The binder covers a patch of its target made of strands, the loops beside them and the edges of neighboring helices, where nonpolar side chains mix with polar and charged ones. The target is a type II toxin-antitoxin system HigB family toxin from Truepera, possibly a single domain of it, and the binder is an antibody Fv. All structures and binding effects described here are computed rather than measured.

Target sequence: MNVVAPRTLRAFWEKHPHAETPLRDWLKLMQGSSFTNFSKLREVFPSADYVAAQELSIFNIGGNKYRLVTFIRYTSQTVFIKRVMTHAEYTRWNAQRRP

Starting binder: VH: QVQLQQPGAELVKPGASVKLSCKASGYTFTYYTINWVKQRPGQGLEWIGNITPEFGRINYNERFKSKATLTVDTSSSTAYMQLSSLTSDDSAVYYCARTSEDVEGIDYWGQGTLVTVSA VL: EIVMTQAAPSVPVTPGESVSISCRSSKSLLSSNGNNYLYWFLQRPGQSPQLLIYRASNRFSGVPDRFSGSGSGTAFTLRISRVEAEDVGVYYCLQDLELPYTFGAGTKLELK

Backbone model:
């Protein structure tokens, strides 16, 4: 799949150096795959979560340390990276996002 | 400033091949998808395919799968499209264009390369 | 593959007037996230295309506010208020919801 990774990936692992290797591993695996839907994606990423209302796919990175929020357009085989956060940042972001 | 630099013109003979370049600057080349688009004189736009530079993941429009080959050179931040077995139908302007997360689609275009196939 | 139709090949306009350009798709471009993956480009004479409107209704950076996009699903409209001479060119719609990406045939805006 084509992964569009904003410049903020580099900025994130510059602040969180232990995130670089697991994020690069995620990129290689995602780019080497051609998922047709979320069910197929979960076969490779079993801990991934899906937020149907926003079409967000959320990955655990580095075990439980980091969260990667993406938008995946399966029909164009494109993945957009929306946010990368620590687990604590994600918990706050996710609570504020929900009504 | 995002820029995609393309040579202005290529004159080629029928049956030959040509390799068109698209040099990127002003952003991180390996993180963005490059699209290629054909425009025949006085006609509309036709999507050829795209490539993601870091791992060379490629999608082709089926109409161009036997005509075009997409590659990248990450060390020079340059995308390439090779057109093979050229005919007069391949005479067109060829654009490269970037897909970005900001618009979730194509945002910036190169200036285009005019390919003229002439005996 | 999704067919994009711009029914008018050209639209004549007097400077200062407003104009609308239509685009239709053979399949809904509305995603479940509420976005329509429909894009408007302007190609001025002798130039490459430039992005005007992304995801049906959002103006791209640097685009004057006299350009606006509307519509959803299969029917979309680009509106240009108070047309200026620099607005002359060919307007293309593009869908990038699914591969292959497809363009409309274009609508040429011409001064009367």

Binder residues carry the prefix VH or VL and are numbered sequentially along each chain; unprefixed residues belong to the target. At the start, VH covers the target's N-terminal stretch and reaches Q31, F80 and K82, while VL lies over E55 and the segment from F71 to S76. Each design is made from, and compared with, the best design so far.

Problem: Is VH F55D a predicted gain or loss for binding?

Solution: Seemingly a loss, so the starting design stays. In CDR-H2, the ring of VH F55 rests against target L27, K28 and Q31. Aspartate is short and charged, and probably cannot replace that broad nonpolar contact, even with a lysine nearby. The variant has no reliable modelled pose to confirm this.

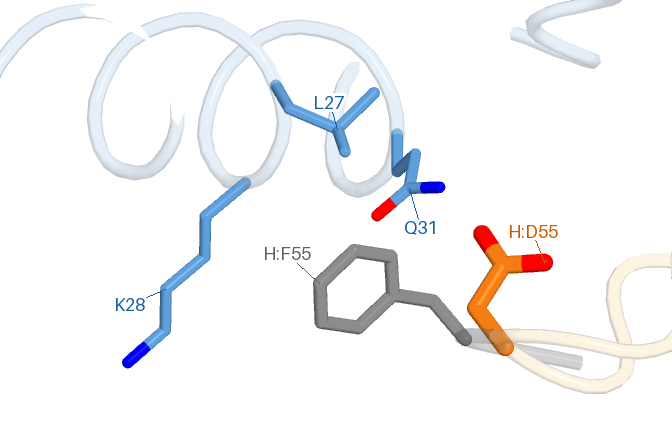
VH F55D beside target L27, K28 and Q31, with the old side chain gray, the new one orange and target residues blue. These views use one predicted model apiece and draw its polar contacts as dashes; the text goes by what most predictions agree on, which may be fewer bonds.

Problem: Classify predicted binding after VH R57K with VL Y39W as increased, decreased or unchanged.

Solution: Greatly decreased, and both swaps are dropped. VH R57 in CDR-H2 touches target N2 and Q31 and hydrogen bonds to S34, while VL Y39 in CDR-L1 only grazes R73. Lysine offers fewer hydrogen-bonding options and tryptophan needs more room, but the variant's placement is uncertain and neither swap can be singled out.

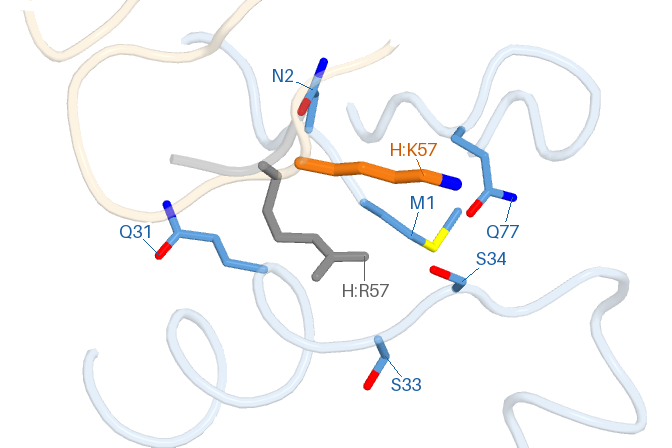
VH R57K with target N2, Q31 and S34.

Problem: Do VH F55Y and VL L99T together affect modelled binding?

Solution: They seem to: it weakens sharply, and neither is kept. Tyrosine adds a hydroxyl to the ring facing target L27, K28 and Q31. Threonine shortens a CDR-L3 residue that leans on S76 and shares a backbone hydrogen bond with T75. Both make a nonpolar side chain more polar, though without a dependable structure the cause stays open.

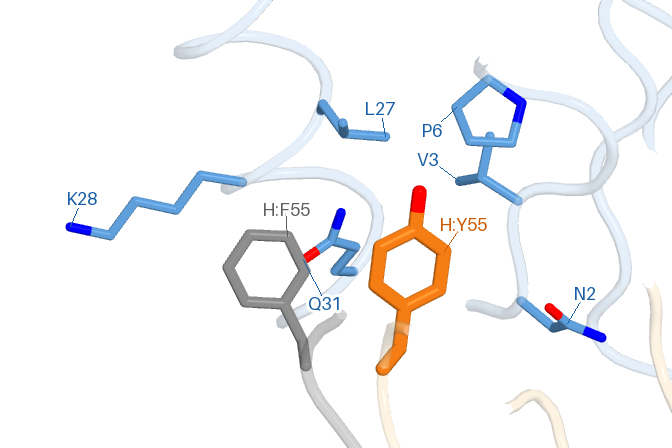
VH F55Y with target L27, K28 and Q31.

Problem: Would the binder be expected to bind better or worse after VL Y101W?

Solution: Much worse, apparently, so tyrosine stays. VL Y101 in CDR-L3 sits against target S76. The larger indole may not fit beside this loop, but that is only a guess, since the variant settles into no trustworthy pose.

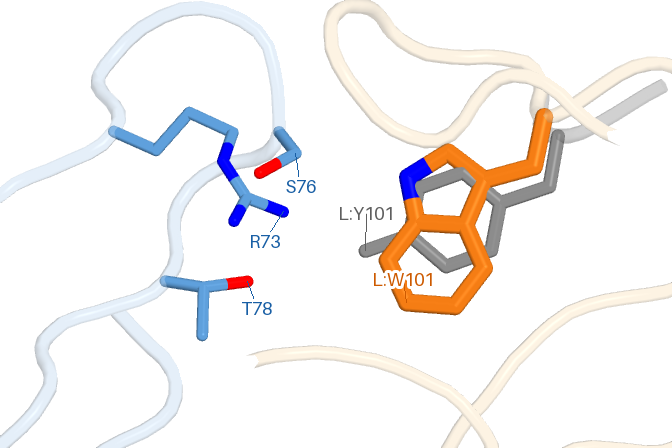
VL Y101W near target R73, S76 and T78.

Problem: Indicate whether VH T33I raises, lowers or preserves predicted binding.

Solution: It raises it, and this becomes the best design so far. Threonine at this CDR-H1 position hardly reaches target N2 and V4, whereas isoleucine nestles against both. Replacing the hydroxyl with hydrocarbon likely suits the exposed valine on this strand.

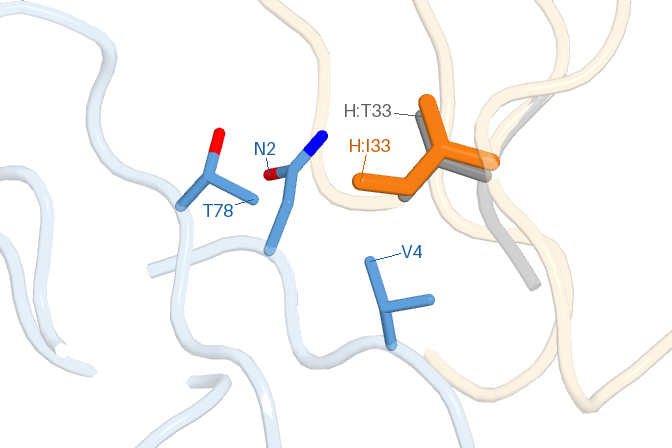
VH T33I beside target N2 and V4.

Problem: Is the design with VH N59T and VH E101F a poorer predicted binder than the best design so far?

Solution: Yes, a poorer one, and it is set aside. VH N59 in CDR-H2 brushes target N2, S76 and Q77; threonine brushes only N2. In CDR-H3, VH E101 touches A5, while phenylalanine touches P6, and VH Y31 gains contact with A5. Removing an acid near R7 and K82 may hurt, but the two swaps cannot be judged separately.

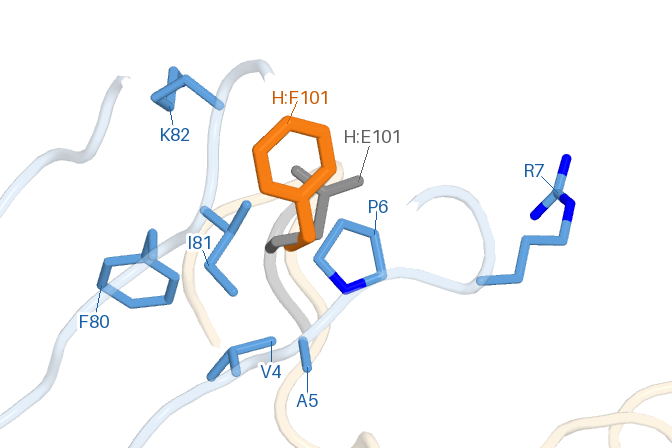
VH E101F among target A5, P6, R7 and K82.

Problem: Does VH T99I with VL Y37E look like a gain or a loss in the model?

Solution: A large loss, so both are discarded. In CDR-H3, isoleucine keeps threonine's contact with target F80. In CDR-L1, VL Y37 lies against F71 and R73; glutamate forms a salt bridge with R73 but lets go of F71. VH Y32 also gains contact with V4. The lost aromatic contact may outweigh the new charge pair, although the isoleucine could also be responsible.

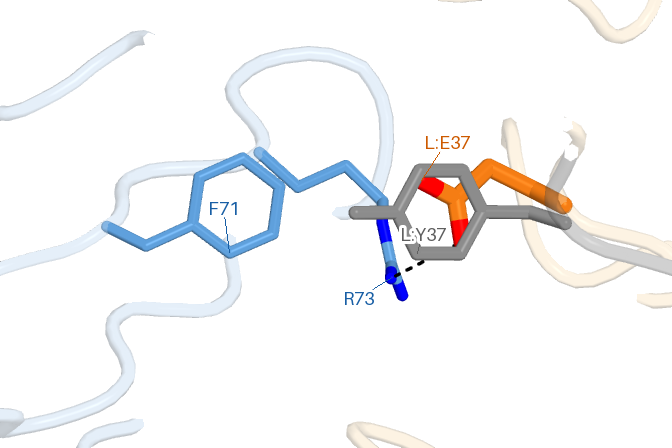
VL Y37E with target F71 and R73.

Problem: Is predicted binding increased, decreased or unchanged by VH Y31D?

Solution: Greatly increased, and the swap is carried forward. VH Y31 in CDR-H1 shares a backbone hydrogen bond with target A5, touches P6 and R7, and hydrogen bonds to R10. Aspartate keeps the A5, P6 and R7 contacts, adds a hydrogen bond to the R7 backbone and forms a salt bridge with R10. VH E101 also reaches K82. A small acid plausibly suits the start of this arginine-bearing helix, where backbone NH groups are exposed.

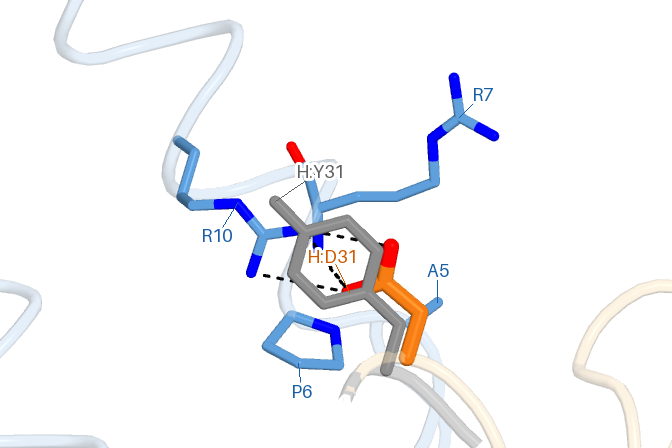
VH Y31D with target A5, P6, R7 and R10.

Problem: Does VL D96K affect how the binder is predicted to bind?

Solution: It seems to: binding weakens, so aspartate remains. VL D96 in CDR-L3 holds target R73 through a salt bridge and a backbone hydrogen bond. Lysine makes no lasting contact with the target, likely because it brings positive charge toward an arginine. A new hydrogen bond from VH N59 to N2 does not make up for it.

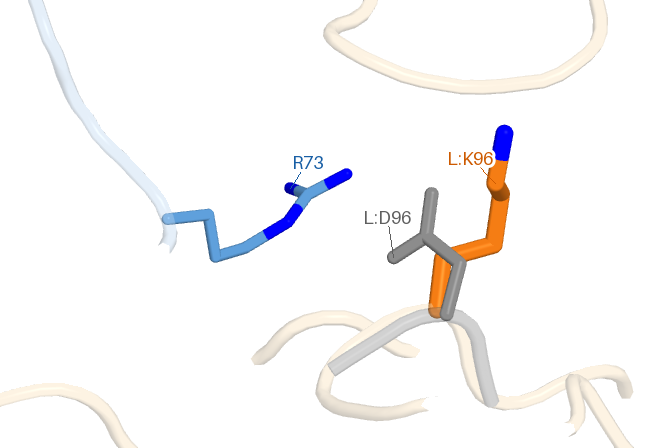
VL D96K beside target R73.

Problem: Should we expect better or worse binding after VH D31F?

Solution: Far worse, and the swap is rejected. Phenylalanine retains the backbone bond to target A5 and spreads over A5, P6, R7 and R10, but loses the R10 salt bridge and the bond to the R7 backbone. Covering this surface appears to be worth less than matching its polar groups.

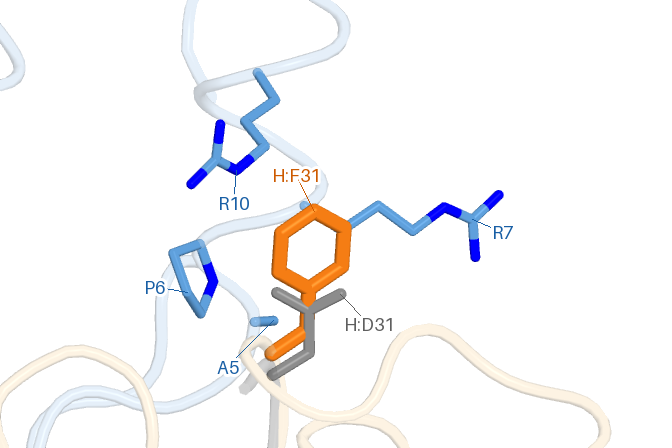
VH D31F against target A5, P6, R7 and R10.

Problem: Does VH R57Y with VL S31H raise, lower or preserve modelled binding?

Solution: It raises it, and both swaps are kept. Like arginine, VH Y57 lies against target M1 and N2 and hydrogen bonds to S34, but it trades bonds to N2 and the S33 backbone for one to Q77. In CDR-L1, histidine replaces serine's hydrogen bond to E55 with contact against E55 and F71.

Nearby, VL N33 gains F71 while losing Q54 and a backbone bond to E55; VL L99 gains Q77, and VH T99 loses F80. Polar rings may suit these mixed surfaces, though neither swap can claim the credit alone.

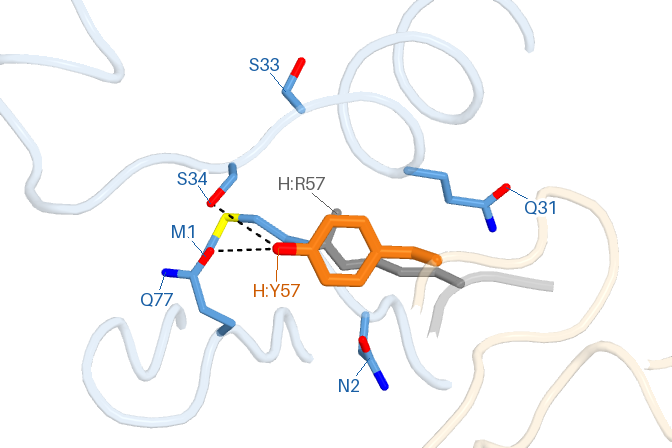
VH R57Y with target M1, N2, S34 and Q77.

Problem: Is the VH D31G design expected to bind more poorly than the best design so far?

Solution: Yes, much more poorly, so aspartate stays. Glycine preserves only the backbone bond to target A5, giving up P6, R7 and R10. Taken with the tyrosine and phenylalanine results, this suggests that the benefit comes from the carboxylate rather than from simply removing bulk.

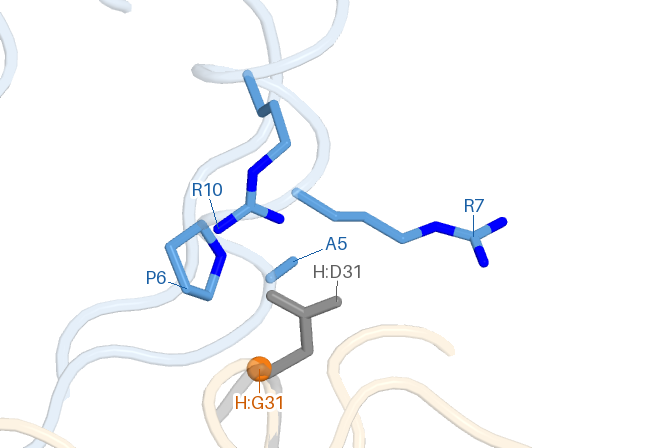
VH D31G near target A5, P6, R7 and R10.

Problem: In your view, is VH T30V with VH I33V a predicted gain or loss?

Solution: Seemingly a gain, giving a new best design so far. In CDR-H1, VH V30 only skims target P6 and R10, as threonine does, and VH V33 keeps isoleucine's contacts with N2 and V4. VH T99 regains F80. The slightly smaller side chain might let the loops settle more closely, but the contacts do not show which swap helps.

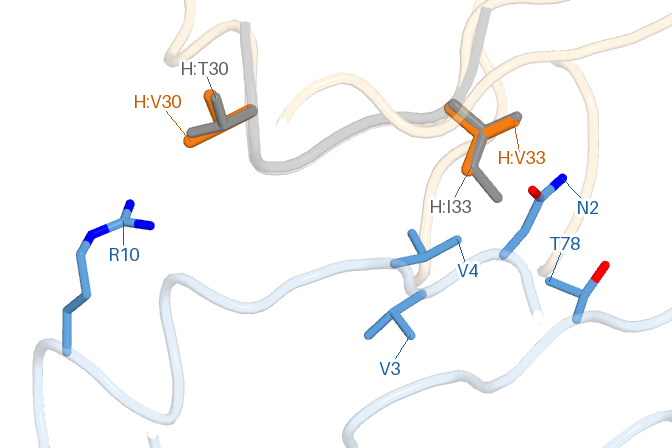
VH I33V and VH T30V with target N2, V4 and R10.

Problem: Classify the computed effect on binding of VH V30F with VL L97F.

Solution: Decreased, and neither is retained. VH F30 still makes only glancing contact with target P6 and R10. In CDR-L3, VL F97 keeps the backbone hydrogen bond to T75 that leucine makes. The rings add bulk without new contacts, and VL N33 loses F71, which may contribute to the decline.

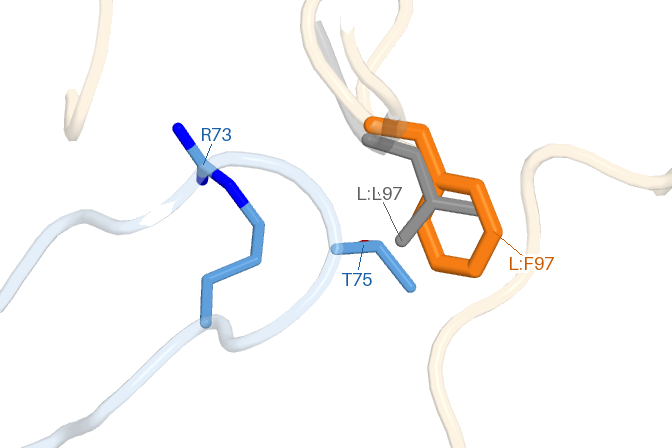
VL L97F near target R73 and T75.

Problem: Tell me whether VH T52L affects predicted binding.

Solution: It seems to: binding weakens greatly, so threonine stays. VH T52 in CDR-H2 hydrogen bonds to target N2 and the V3 backbone and touches Q31. Leucine touches all three but makes neither bond. Its neighbors suffer too: VH V33 loses V4, VH F55 loses K28, and VH Y57 loses its bond to Q77, although VH E101 gains a salt bridge with R7. This strand edge probably needs a small hydrogen-bonding partner.

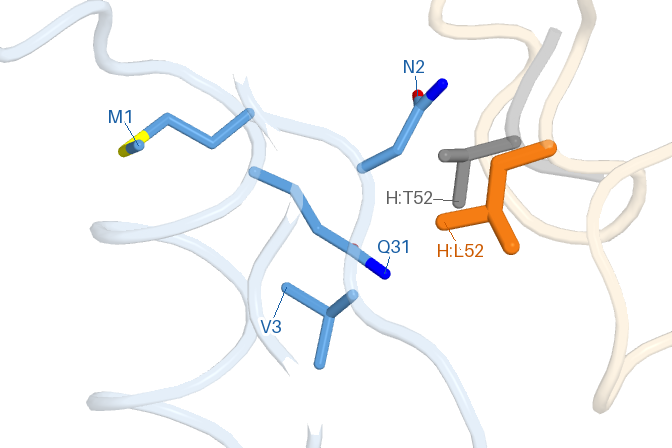
VH T52L with target N2, V3 and Q31.

Problem: Would modelled binding be better or worse after VL Y37F?

Solution: Neither, it should be similar, and tyrosine is retained. Phenylalanine lies against target F71 and R73 just as tyrosine does. VL L97 gains a backbone bond with S76, while VL N33 loses F71. The hydroxyl seems dispensable, consistent with the ring doing the work here.

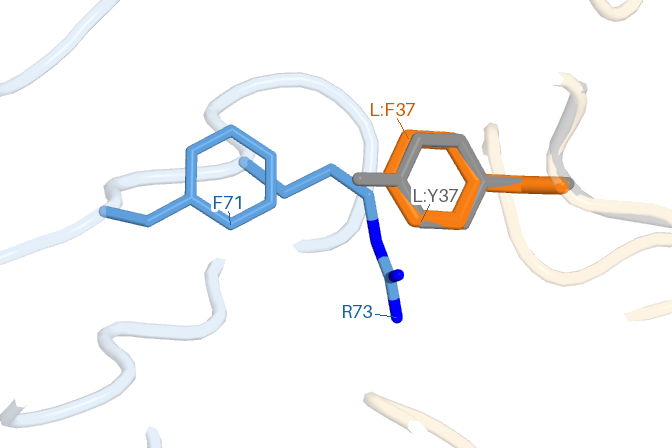
VL Y37F against target F71 and R73.

Problem: Indicate whether VL L99Y is expected to raise, lower or preserve binding.

Solution: It lowers it, so leucine stays. Tyrosine keeps the backbone bond with target T75 and the contacts with S76 and Q77, and adds hydrogen bonds to N2 and the S76 backbone. The contacts do not explain the loss, a reminder that extra hydrogen bonds need not mean a better design.

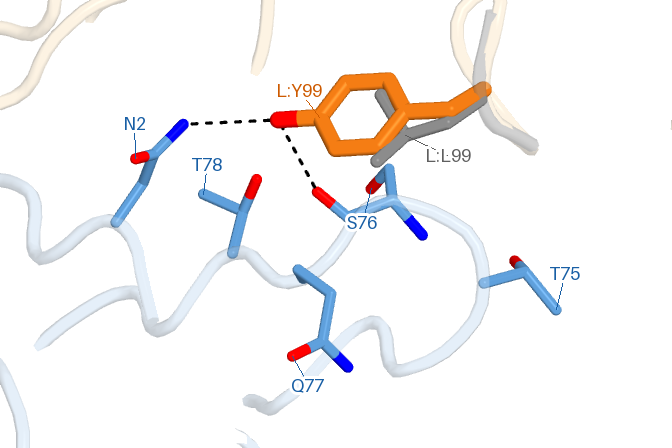
VL L99Y with target N2, T75, S76 and Q77.

Problem: Is the VH V30I design a poorer predicted binder than the best design so far?

Solution: No, it is about equivalent, and valine is kept. Both side chains sit at the rim of the interface, scarcely meeting target P6 and R10, so the added carbon probably has little to engage.

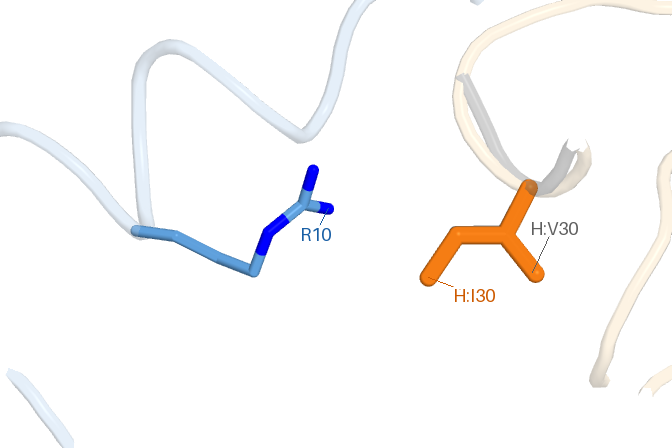
VH V30I near target R10.

The best design overall carries VH T30V, Y31D, T33V and R57Y together with VL S31H. It is predicted to bind far better than the starting design, and its interface is modelled with confidence.

Final binder: VH: QVQLQQPGAELVKPGASVKLSCKASGYTFVDYVINWVKQRPGQGLEWIGNITPEFGYINYNERFKSKATLTVDTSSSTAYMQLSSLTSDDSAVYYCARTSEDVEGIDYWGQGTLVTVSA VL: EIVMTQAAPSVPVTPGESVSISCRSSKSLLHSNGNNYLYWFLQRPGQSPQLLIYRASNRFSGVPDRFSGSGSGTAFTLRISRVEAEDVGVYYCLQDLELPYTFGAGTKLELK

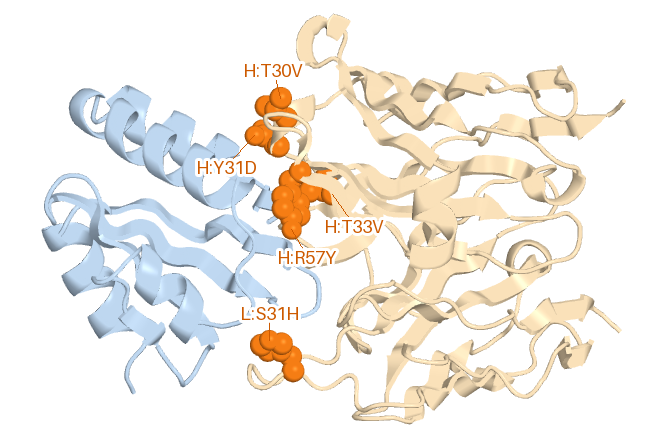
The whole final complex, with the target pale blue, the binder pale orange and side chains that differ from the start as orange spheres.

The predictions favor acids facing the target's basic residues: aspartate at VH 31 for R10 and the R7 backbone, and aspartate at VL 96 for R73. VH E101 and VH E104 pair with K82 in the final model, though neither is tested alone.

Along the target's N-terminal strand, they favor a modest, branched nonpolar side chain at VH 33 against N2 and V4, and the small hydroxyl-bearing threonine at VH 52. Rings suit VH 55, against K28 and Q31, and VL 37, against F71 and R73. Tyrosine at VH 57 and histidine at VL 31 are favored as a pair. Around T75 to Q77, the predictions support keeping VL L99 and VL Y101, while VH 30 accepts valine or isoleucine.

They disfavor losing the acid at VH 31, placing a positive charge opposite R73, putting aspartate at VH 55, trading the hydrogen bonds of VH T52 for nonpolar bulk, and enlarging VL 99 or VL 101.